The target is a response regulator from Bacteroidota, possibly a single domain of the full protein.

Target sequence: MINKVLCIDDDQITLVLCEMVIKKAGFAAEVFTAKNGREGLAWFSAYFSKTNKSEKQDPPQLIFLDLNMPVMNGWDFLEDYLMKYADRLPDTKVVIISSTVNPEDFSRANRYEIVIDFINKPLTTEGLDDLMQHDQLKDFF

Starting minibinder sequence: QPTELEQYMSQLNEEERAKAEKAFDDILEAYEALADGKSEEFKDKAKEIMKKYGGDVKFFQDIFAKAIKKVQNQ

All structures and outcomes below come from a structural model, so they are plausible predictions that no experiment has checked.

## Trial 1: Position 31

The first edit changes Tyr31 to Phe in the binder's second helix, where the tyrosine packs against the target's Ile13, Leu17 and Pro122. Predicted affinity is much lower than for the starting design, which remains the baseline. The model cannot place the variant reliably on the target. Only a hydroxyl has been removed, and the tyrosine's contacts do not explain so large an effect.

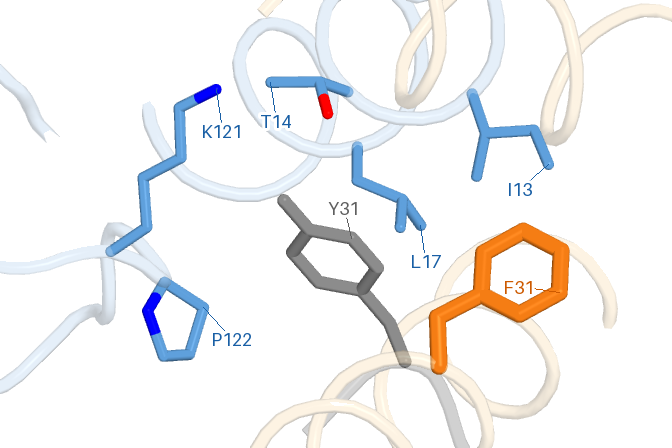
Tyr31 to Phe, overlaid on the earlier pose, with the old side chain in gray, the new one in orange and target residues including Ile13, Leu17 and Pro122 in blue. The close-ups each come from a single predicted structure, whose polar contacts are dashed; the text counts only contacts that most of the models share.

## Trial 2: Position 59

Phe59, in the binder's fourth helix, rests on the target's Val16. Changing Phe59 to Tyr leaves predicted affinity essentially unchanged, and the baseline stays. The tyrosine still meets Val16, suggesting that the ring supplies the contact and the hydroxyl is merely tolerated. Elsewhere, the binder's Leu5, Ile27 and Leu28 gain packing, while its Phe60 loses touch with the target's Met20.

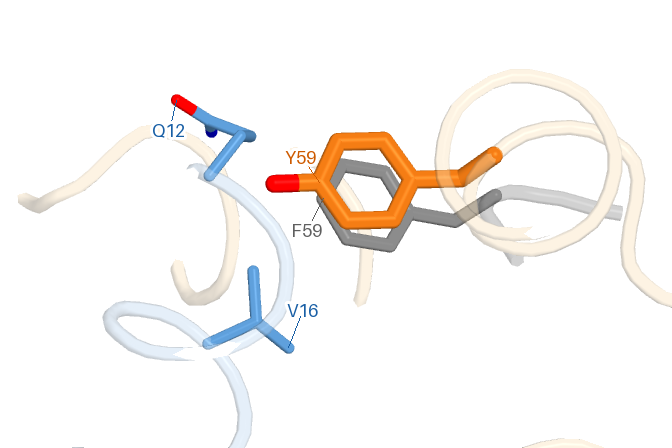
Phe59 to Tyr, beside the target's Gln12 and Val16.

## Trial 3: Position 24

The edit Phe24 to Ile replaces a ring in the second helix that lies against the target's Met20. The variant comes out ahead in the prediction and becomes the baseline. Isoleucine keeps the Met20 contact, and the gain comes even though the binder's Glu32 now approaches the like-charged Glu126 of the target. A compact hydrophobic side chain probably fits against the methionine better than a broad ring.

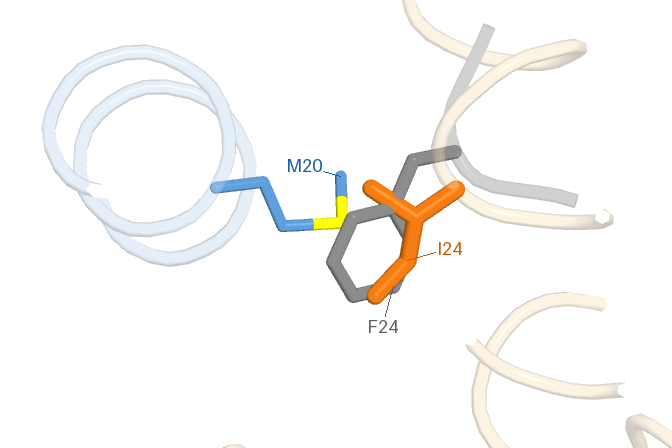
Phe24 to Ile, beside the target's Met20.

## Trial 4: Positions 24 and 65

This trial combines Ile24 to Gln, at the contact with the target's Met20, and Ala65 to Pro, at a fourth-helix position with no lasting target contact. The pair is predicted to destabilize the complex and is dropped. Gln24 still reaches Met20, but the binder's Ile63 trades the target's Val16 for Gln12. A polar amide is a poor partner for methionine, and proline disrupts helical hydrogen bonding, so either edit could be responsible.

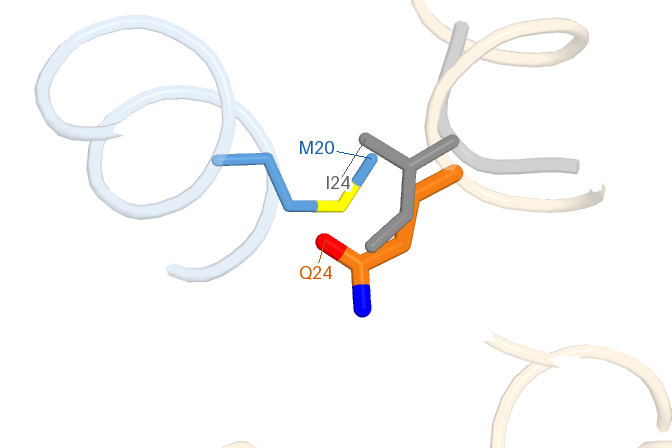
Ile24 to Gln, beside the target's Met20.

## Trial 5: Position 28

Leu28, in the second helix, packs against Met20, Val21 and Lys24 on a target helix. With Leu28 changed to Met, the design underperforms badly in silico, so leucine stays. No dependable binding arrangement emerges. Methionine is also hydrophobic, but it is longer and unbranched, which suggests that this site depends on shape as well as nonpolar character.

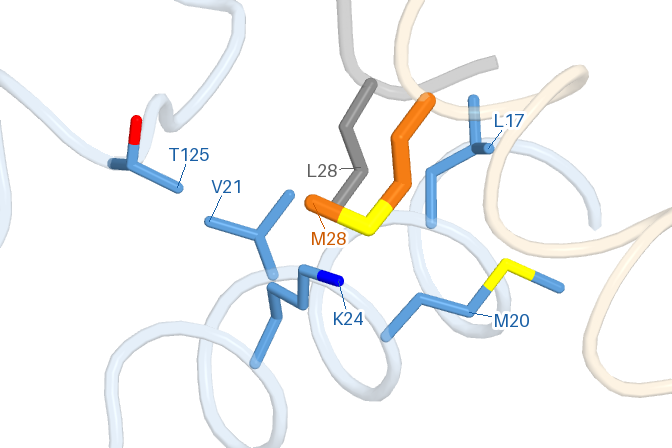
Leu28 to Met, near the target's Met20, Val21 and Lys24.

## Trial 6: Position 24

Changing Ile24 to Trp puts the largest aromatic side chain where isoleucine meets the target's Met20. This edit is expected to reduce affinity and is not kept. Tryptophan touches Met20 and extends to the target's Lys23, while the binder's Glu32 loses its packing against the target's Thr124. As with phenylalanine, the ring may be too bulky for the best fit, even though it reaches more of the target.

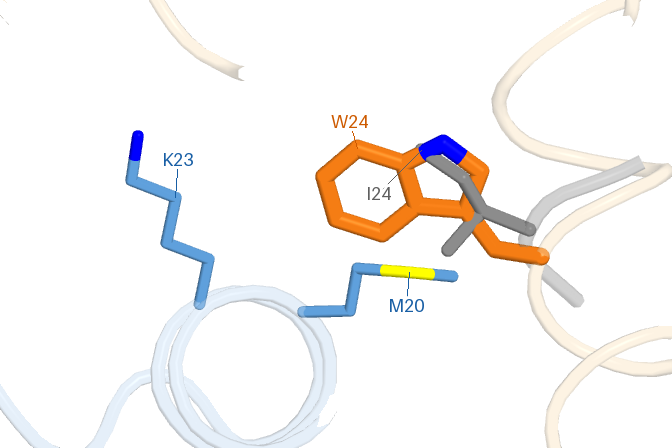
Ile24 to Trp, beside the target's Met20 and Lys23.

## Trial 7: Positions 6, 27 and 31

Here the edits are Glu6 to Gln, Ile27 to His and Tyr31 to Phe. Glu6, in the first helix, forms a salt bridge with the target's Lys23 but lies near the like-charged Glu19. Ile27 grazes the target's Leu17 and Met20, and Tyr31 covers Leu17 and Pro122. The variant falls far behind in the prediction and is discarded. Its position on the target is uncertain. A polar histidine may suit these nonpolar neighbors poorly, but the edits cannot be judged separately.

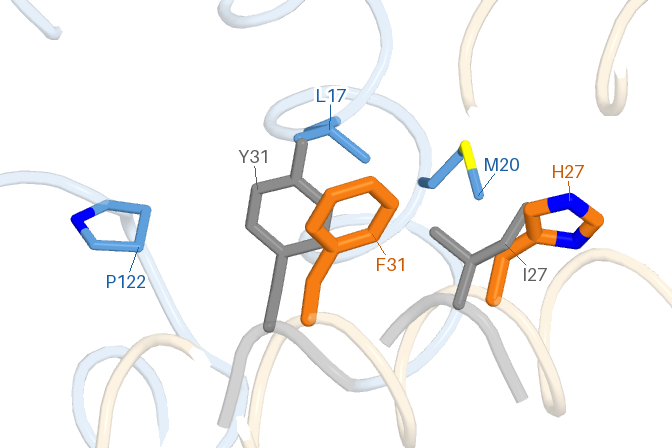
Tyr31 to Phe and Ile27 to His, near the target's Leu17, Met20 and Pro122.

## Trial 8: Position 28

The edit Leu28 to Arg introduces a positive charge where leucine contacts the target's Met20, Val21 and Lys24. It is predicted to destabilize the complex severely, and the baseline is retained. The model finds no convincing placement. A long, charged side chain is probably hard to accommodate against nonpolar residues, particularly beside a positive lysine.

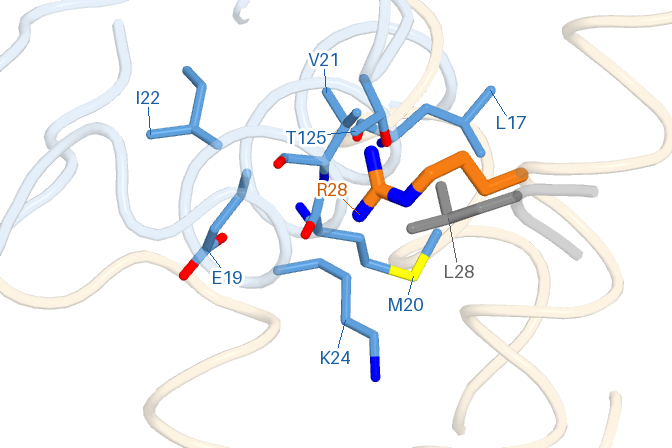
Leu28 to Arg, superimposed on the earlier pose near the target's Met20, Val21 and Lys24.

## Trial 9: Position 35

Ala35, farther along the second helix, sits against Pro122 in a target loop. Changing Ala35 to His gives lower predicted affinity, so alanine stays. Histidine touches both Lys121 and Pro122 of the target. However, despite some new packing elsewhere, the binder's Tyr31 loses Pro122, and its Leu28 gives up Met20 and Lys24 for Leu17. The larger side chain appears to push the helix out of position.

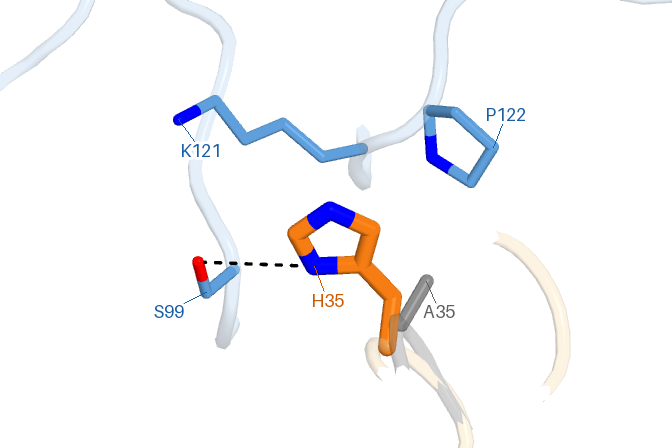
Ala35 to His, with the old binder overlaid on the new pose, near the target's Ser99, Lys121 and Pro122.

## Trial 10: Position 59

The edit Phe59 to Leu removes the ring that rests on the target's Val16. The variant underperforms by a wide margin in silico and is set aside. Its binding geometry is unresolved. Since tyrosine is tolerated here, the position probably needs the reach or flat face of an aromatic ring.

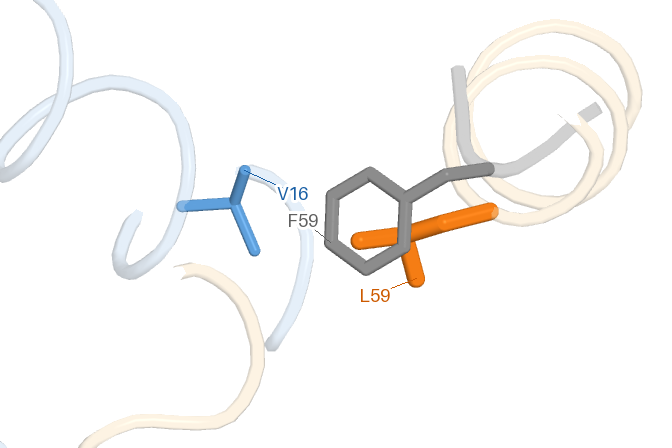
Phe59 to Leu, beside the target's Val16.

## Trial 11: Positions 6 and 63

Two side chains are shortened, Glu6 to Asp and Ile63 to Val. Glu6 pairs with the target's Lys23 near Glu19, while Ile63, in the fourth helix, packs against the target's Ile13 and Val16. Together the edits are expected to reduce affinity sharply, and neither is kept. No reliable complex is modelled. Aspartate may fall short of Lys23 while retaining the charge that repels Glu19, and valine may leave a hydrophobic gap.

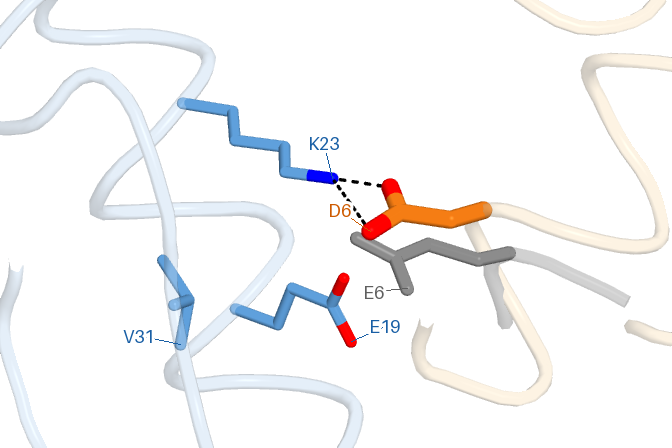
Glu6 to Asp, near the target's Glu19, Lys23 and Val31.

## Trial 12: Positions 24 and 31

This trial pairs Ile24 to Val, at the target's Met20, with Tyr31 to Ile, at the target's Leu17 and Pro122. The variant comes out behind in the prediction, leaving the baseline in place. Both new residues keep the same partners. Smaller side chains may cover those partners less fully, though the loss cannot be assigned to either edit.

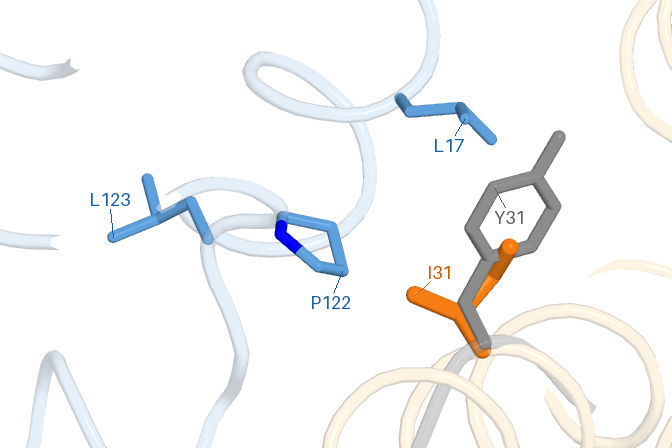
Tyr31 to Ile, near the target's Leu17, Pro122 and Leu123.

## Trial 13: Position 28

Changing Leu28 to Ser places a small polar residue where leucine meets the target's Met20, Val21 and Lys24. Predicted affinity is far lower, and the edit is dropped. The model cannot settle on a bound structure. Serine probably leaves this surface uncovered, and taken with methionine and arginine, it points to a need for a medium-sized, branched hydrophobic residue.

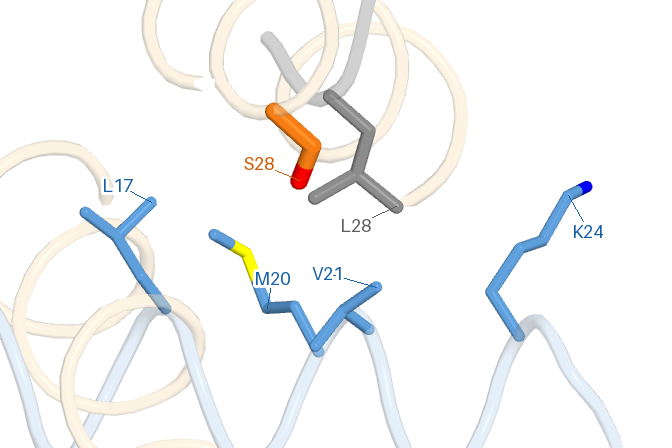
Leu28 to Ser, laid over the earlier pose near the target's Leu17, Met20, Val21 and Lys24.

## Trial 14: Positions 6, 31 and 36

The edits are Glu6 to Gln, Tyr31 to Phe and Asp36 to Lys. Glu6 lies by the target's Glu19 and Lys23, Tyr31 packs against its Leu17 and Pro122, and Asp36, in the second helix, has no persistent target contact. The combination is predicted to stabilize the complex and becomes the baseline.

Gln6 gives up the salt bridge but hydrogen bonds to the target's Glu19 and to the backbone of its Val31, plausibly turning a repulsion into an attraction. Phe31 packs against the target's Ile13 and Leu17, and Lys36 makes no steady contact. The binder's Lys66 gains a hydrogen bond to the target's Gln12, and its Glu32 no longer lies near Glu126. No single edit can take the credit. Gln6 and Phe31 both appear in trial 7, so their value evidently depends on the surrounding sequence.

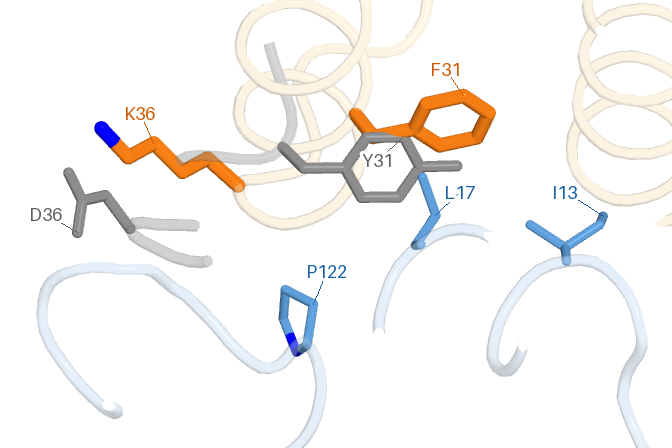
Tyr31 to Phe and Asp36 to Lys, shown with the target's Ile13, Leu17 and Pro122.

## Trial 15: Position 28

The edit Leu28 to Ile moves the branch point of the side chain that contacts the target's Met20, Val21 and Lys24. The variant outperforms the baseline in silico and replaces it. Isoleucine keeps these partners, while the binder's Glu32 gains a hydrogen bond to the target's Thr125 and its Lys66 packs against Ile13. Preserving size and hydrophobicity while adjusting shape probably lets the helices seat more closely.

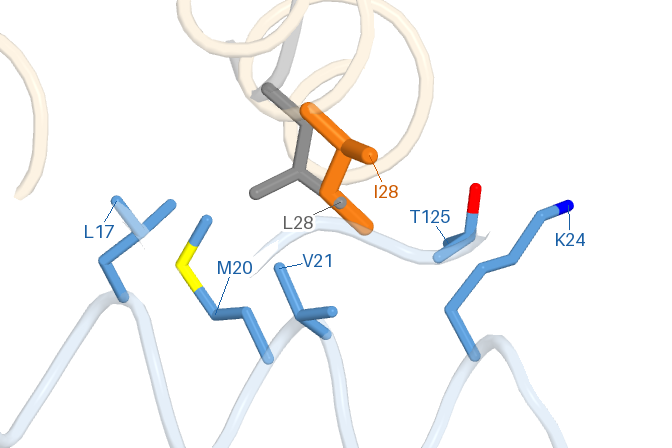
Leu28 to Ile, near the target's Met20, Val21, Lys24 and Thr125.

## Trial 16: Positions 5, 24 and 32

This trial changes Leu5 to Lys, Ile24 to Leu and Glu32 to Asn. On the target, Leu5 touches Glu19, Ile24 touches Met20, and Glu32 packs against Thr124 and hydrogen bonds to Thr125. The set is expected to reduce affinity greatly and is discarded. The model offers no trustworthy arrangement. Asparagine may be too short to reach Thr125, but altered packing at positions 5 or 24 could matter as much.

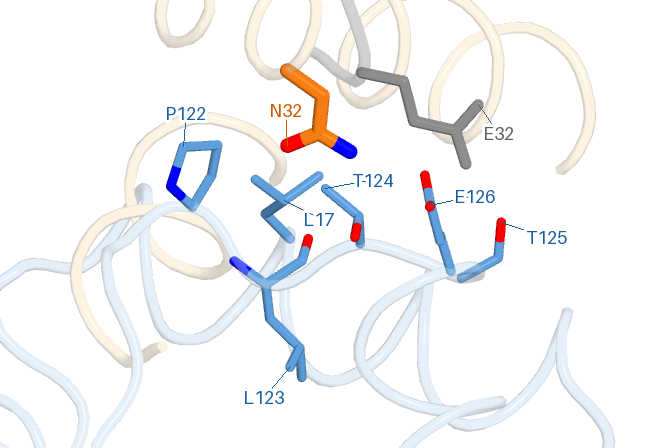
Glu32 to Asn, overlaid on the earlier pose near the target's Thr124, Thr125 and Glu126.

## Trial 17: Position 6

Gln6 hydrogen bonds to the target's Glu19. With Gln6 changed to His, predicted affinity is lower, so glutamine stays. Histidine only brushes Glu19, and the binder's Glu4 loses its salt bridge to the target's Lys35. The rigid ring probably cannot position a hydrogen bond donor as readily as the flexible glutamine.

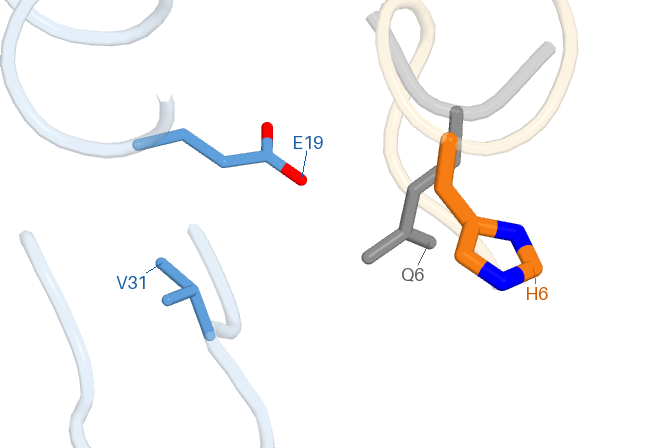
Gln6 to His, near the target's Glu19 and Val31.

## Trial 18: Positions 24 and 70

Two conservative edits are combined, Ile24 to Leu and Lys70 to Arg. Ile24 meets the target's Met20, while Lys70, in the fourth helix, forms a salt bridge with the target's Asp11 and packs against Ile13. The variant lands far behind in the prediction and is not kept. Its placement is unreliable. Leu24 is shared with trial 16, which casts suspicion on it, but it is never tested alone, and the bulkier arginine could also interfere.

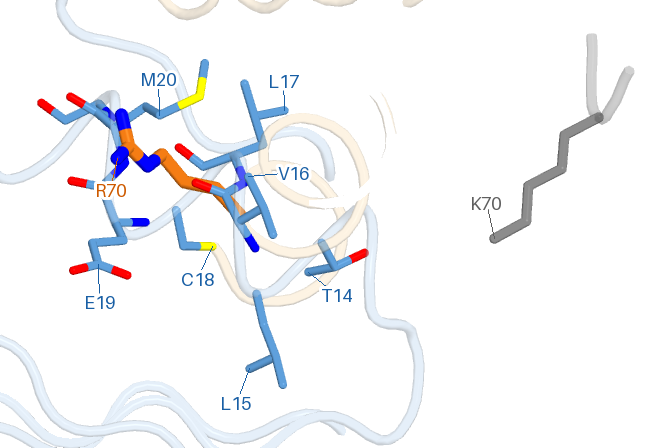
Lys70 to Arg, superimposed on the earlier pose, with target residues Thr14 through Val21.

## Trial 19: Positions 43 and 60

The edits are Lys43 to Leu and Phe60 to Leu. Lys43, in the third helix, has no regular contact with the target, while Phe60, in the fourth, packs against the target's Met20. Predicted affinity is much higher, and the variant becomes the baseline. Leu43 still makes no steady contact, and Leu60 only grazes Met20. The binder's Phe31 gains packing against the target's Pro122, while its Glu4 loses the salt bridge to Lys35. These shifts hardly explain so large a gain. Less crowding at Met20 or better packing within the binder could contribute, but neither edit is isolated.

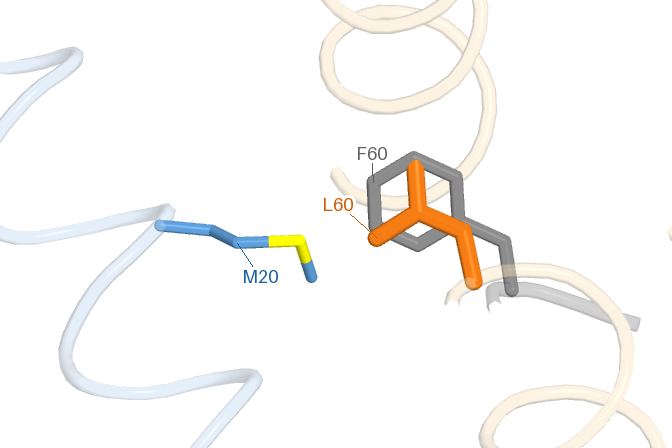
Phe60 to Leu, beside the target's Met20.

## The resulting design

The best design overall is that of trial 19, which comes out far ahead of the start in the prediction and has a confidently modelled interface. It carries Glu6 to Gln, Phe24 to Ile, Leu28 to Ile, Tyr31 to Phe, Asp36 to Lys, Lys43 to Leu and Phe60 to Leu.

Final sequence: QPTELQQYMSQLNEEERAKAEKAIDDIIEAFEALAKGKSEEFLDKAKEIMKKYGGDVKFLQDIFAKAIKKVQNQ

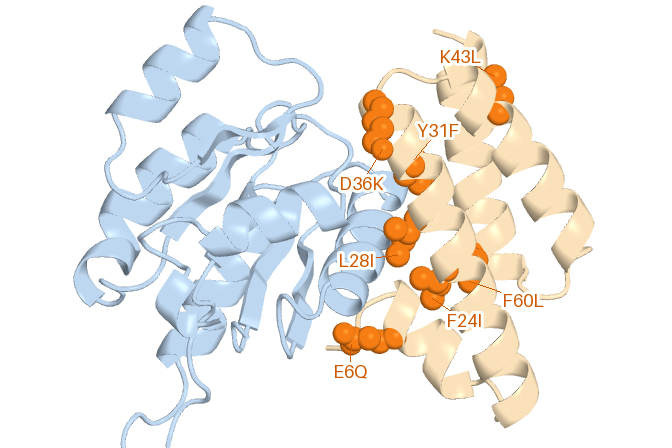
The final complex, with the target in pale blue, the binder in pale orange and side chains that differ from the start as orange spheres.

The predictions favor a binder that covers the target's Ile13, Val16, Leu17, Met20 and Val21 with closely fitted hydrophobic side chains. On the binder, isoleucine does best at positions 24 and 28, around the target's Met20. Position 59 favors an aromatic ring against Val16, alongside Ile63, and a small residue at 35 suits Pro122. Phe31, Lys36, Leu43 and Leu60 are supported only in combination with other edits.

Around this patch, the favored design makes polar contacts. The binder's Thr3 and Gln6 hydrogen bond to the target's Glu19, its Glu4 and Lys66 to Gln12, and its Glu32 to Thr125. Its Asp25 and Lys70 form salt bridges with the target's Lys24 and Asp11, respectively.

On the binder, the predictions argue against large rings at 24, against long, charged or small polar residues at 28, against histidine at 6 or 35, and against losing the ring at 59. They favor a good fit at the hydrophobic patch over simply reaching more of the target.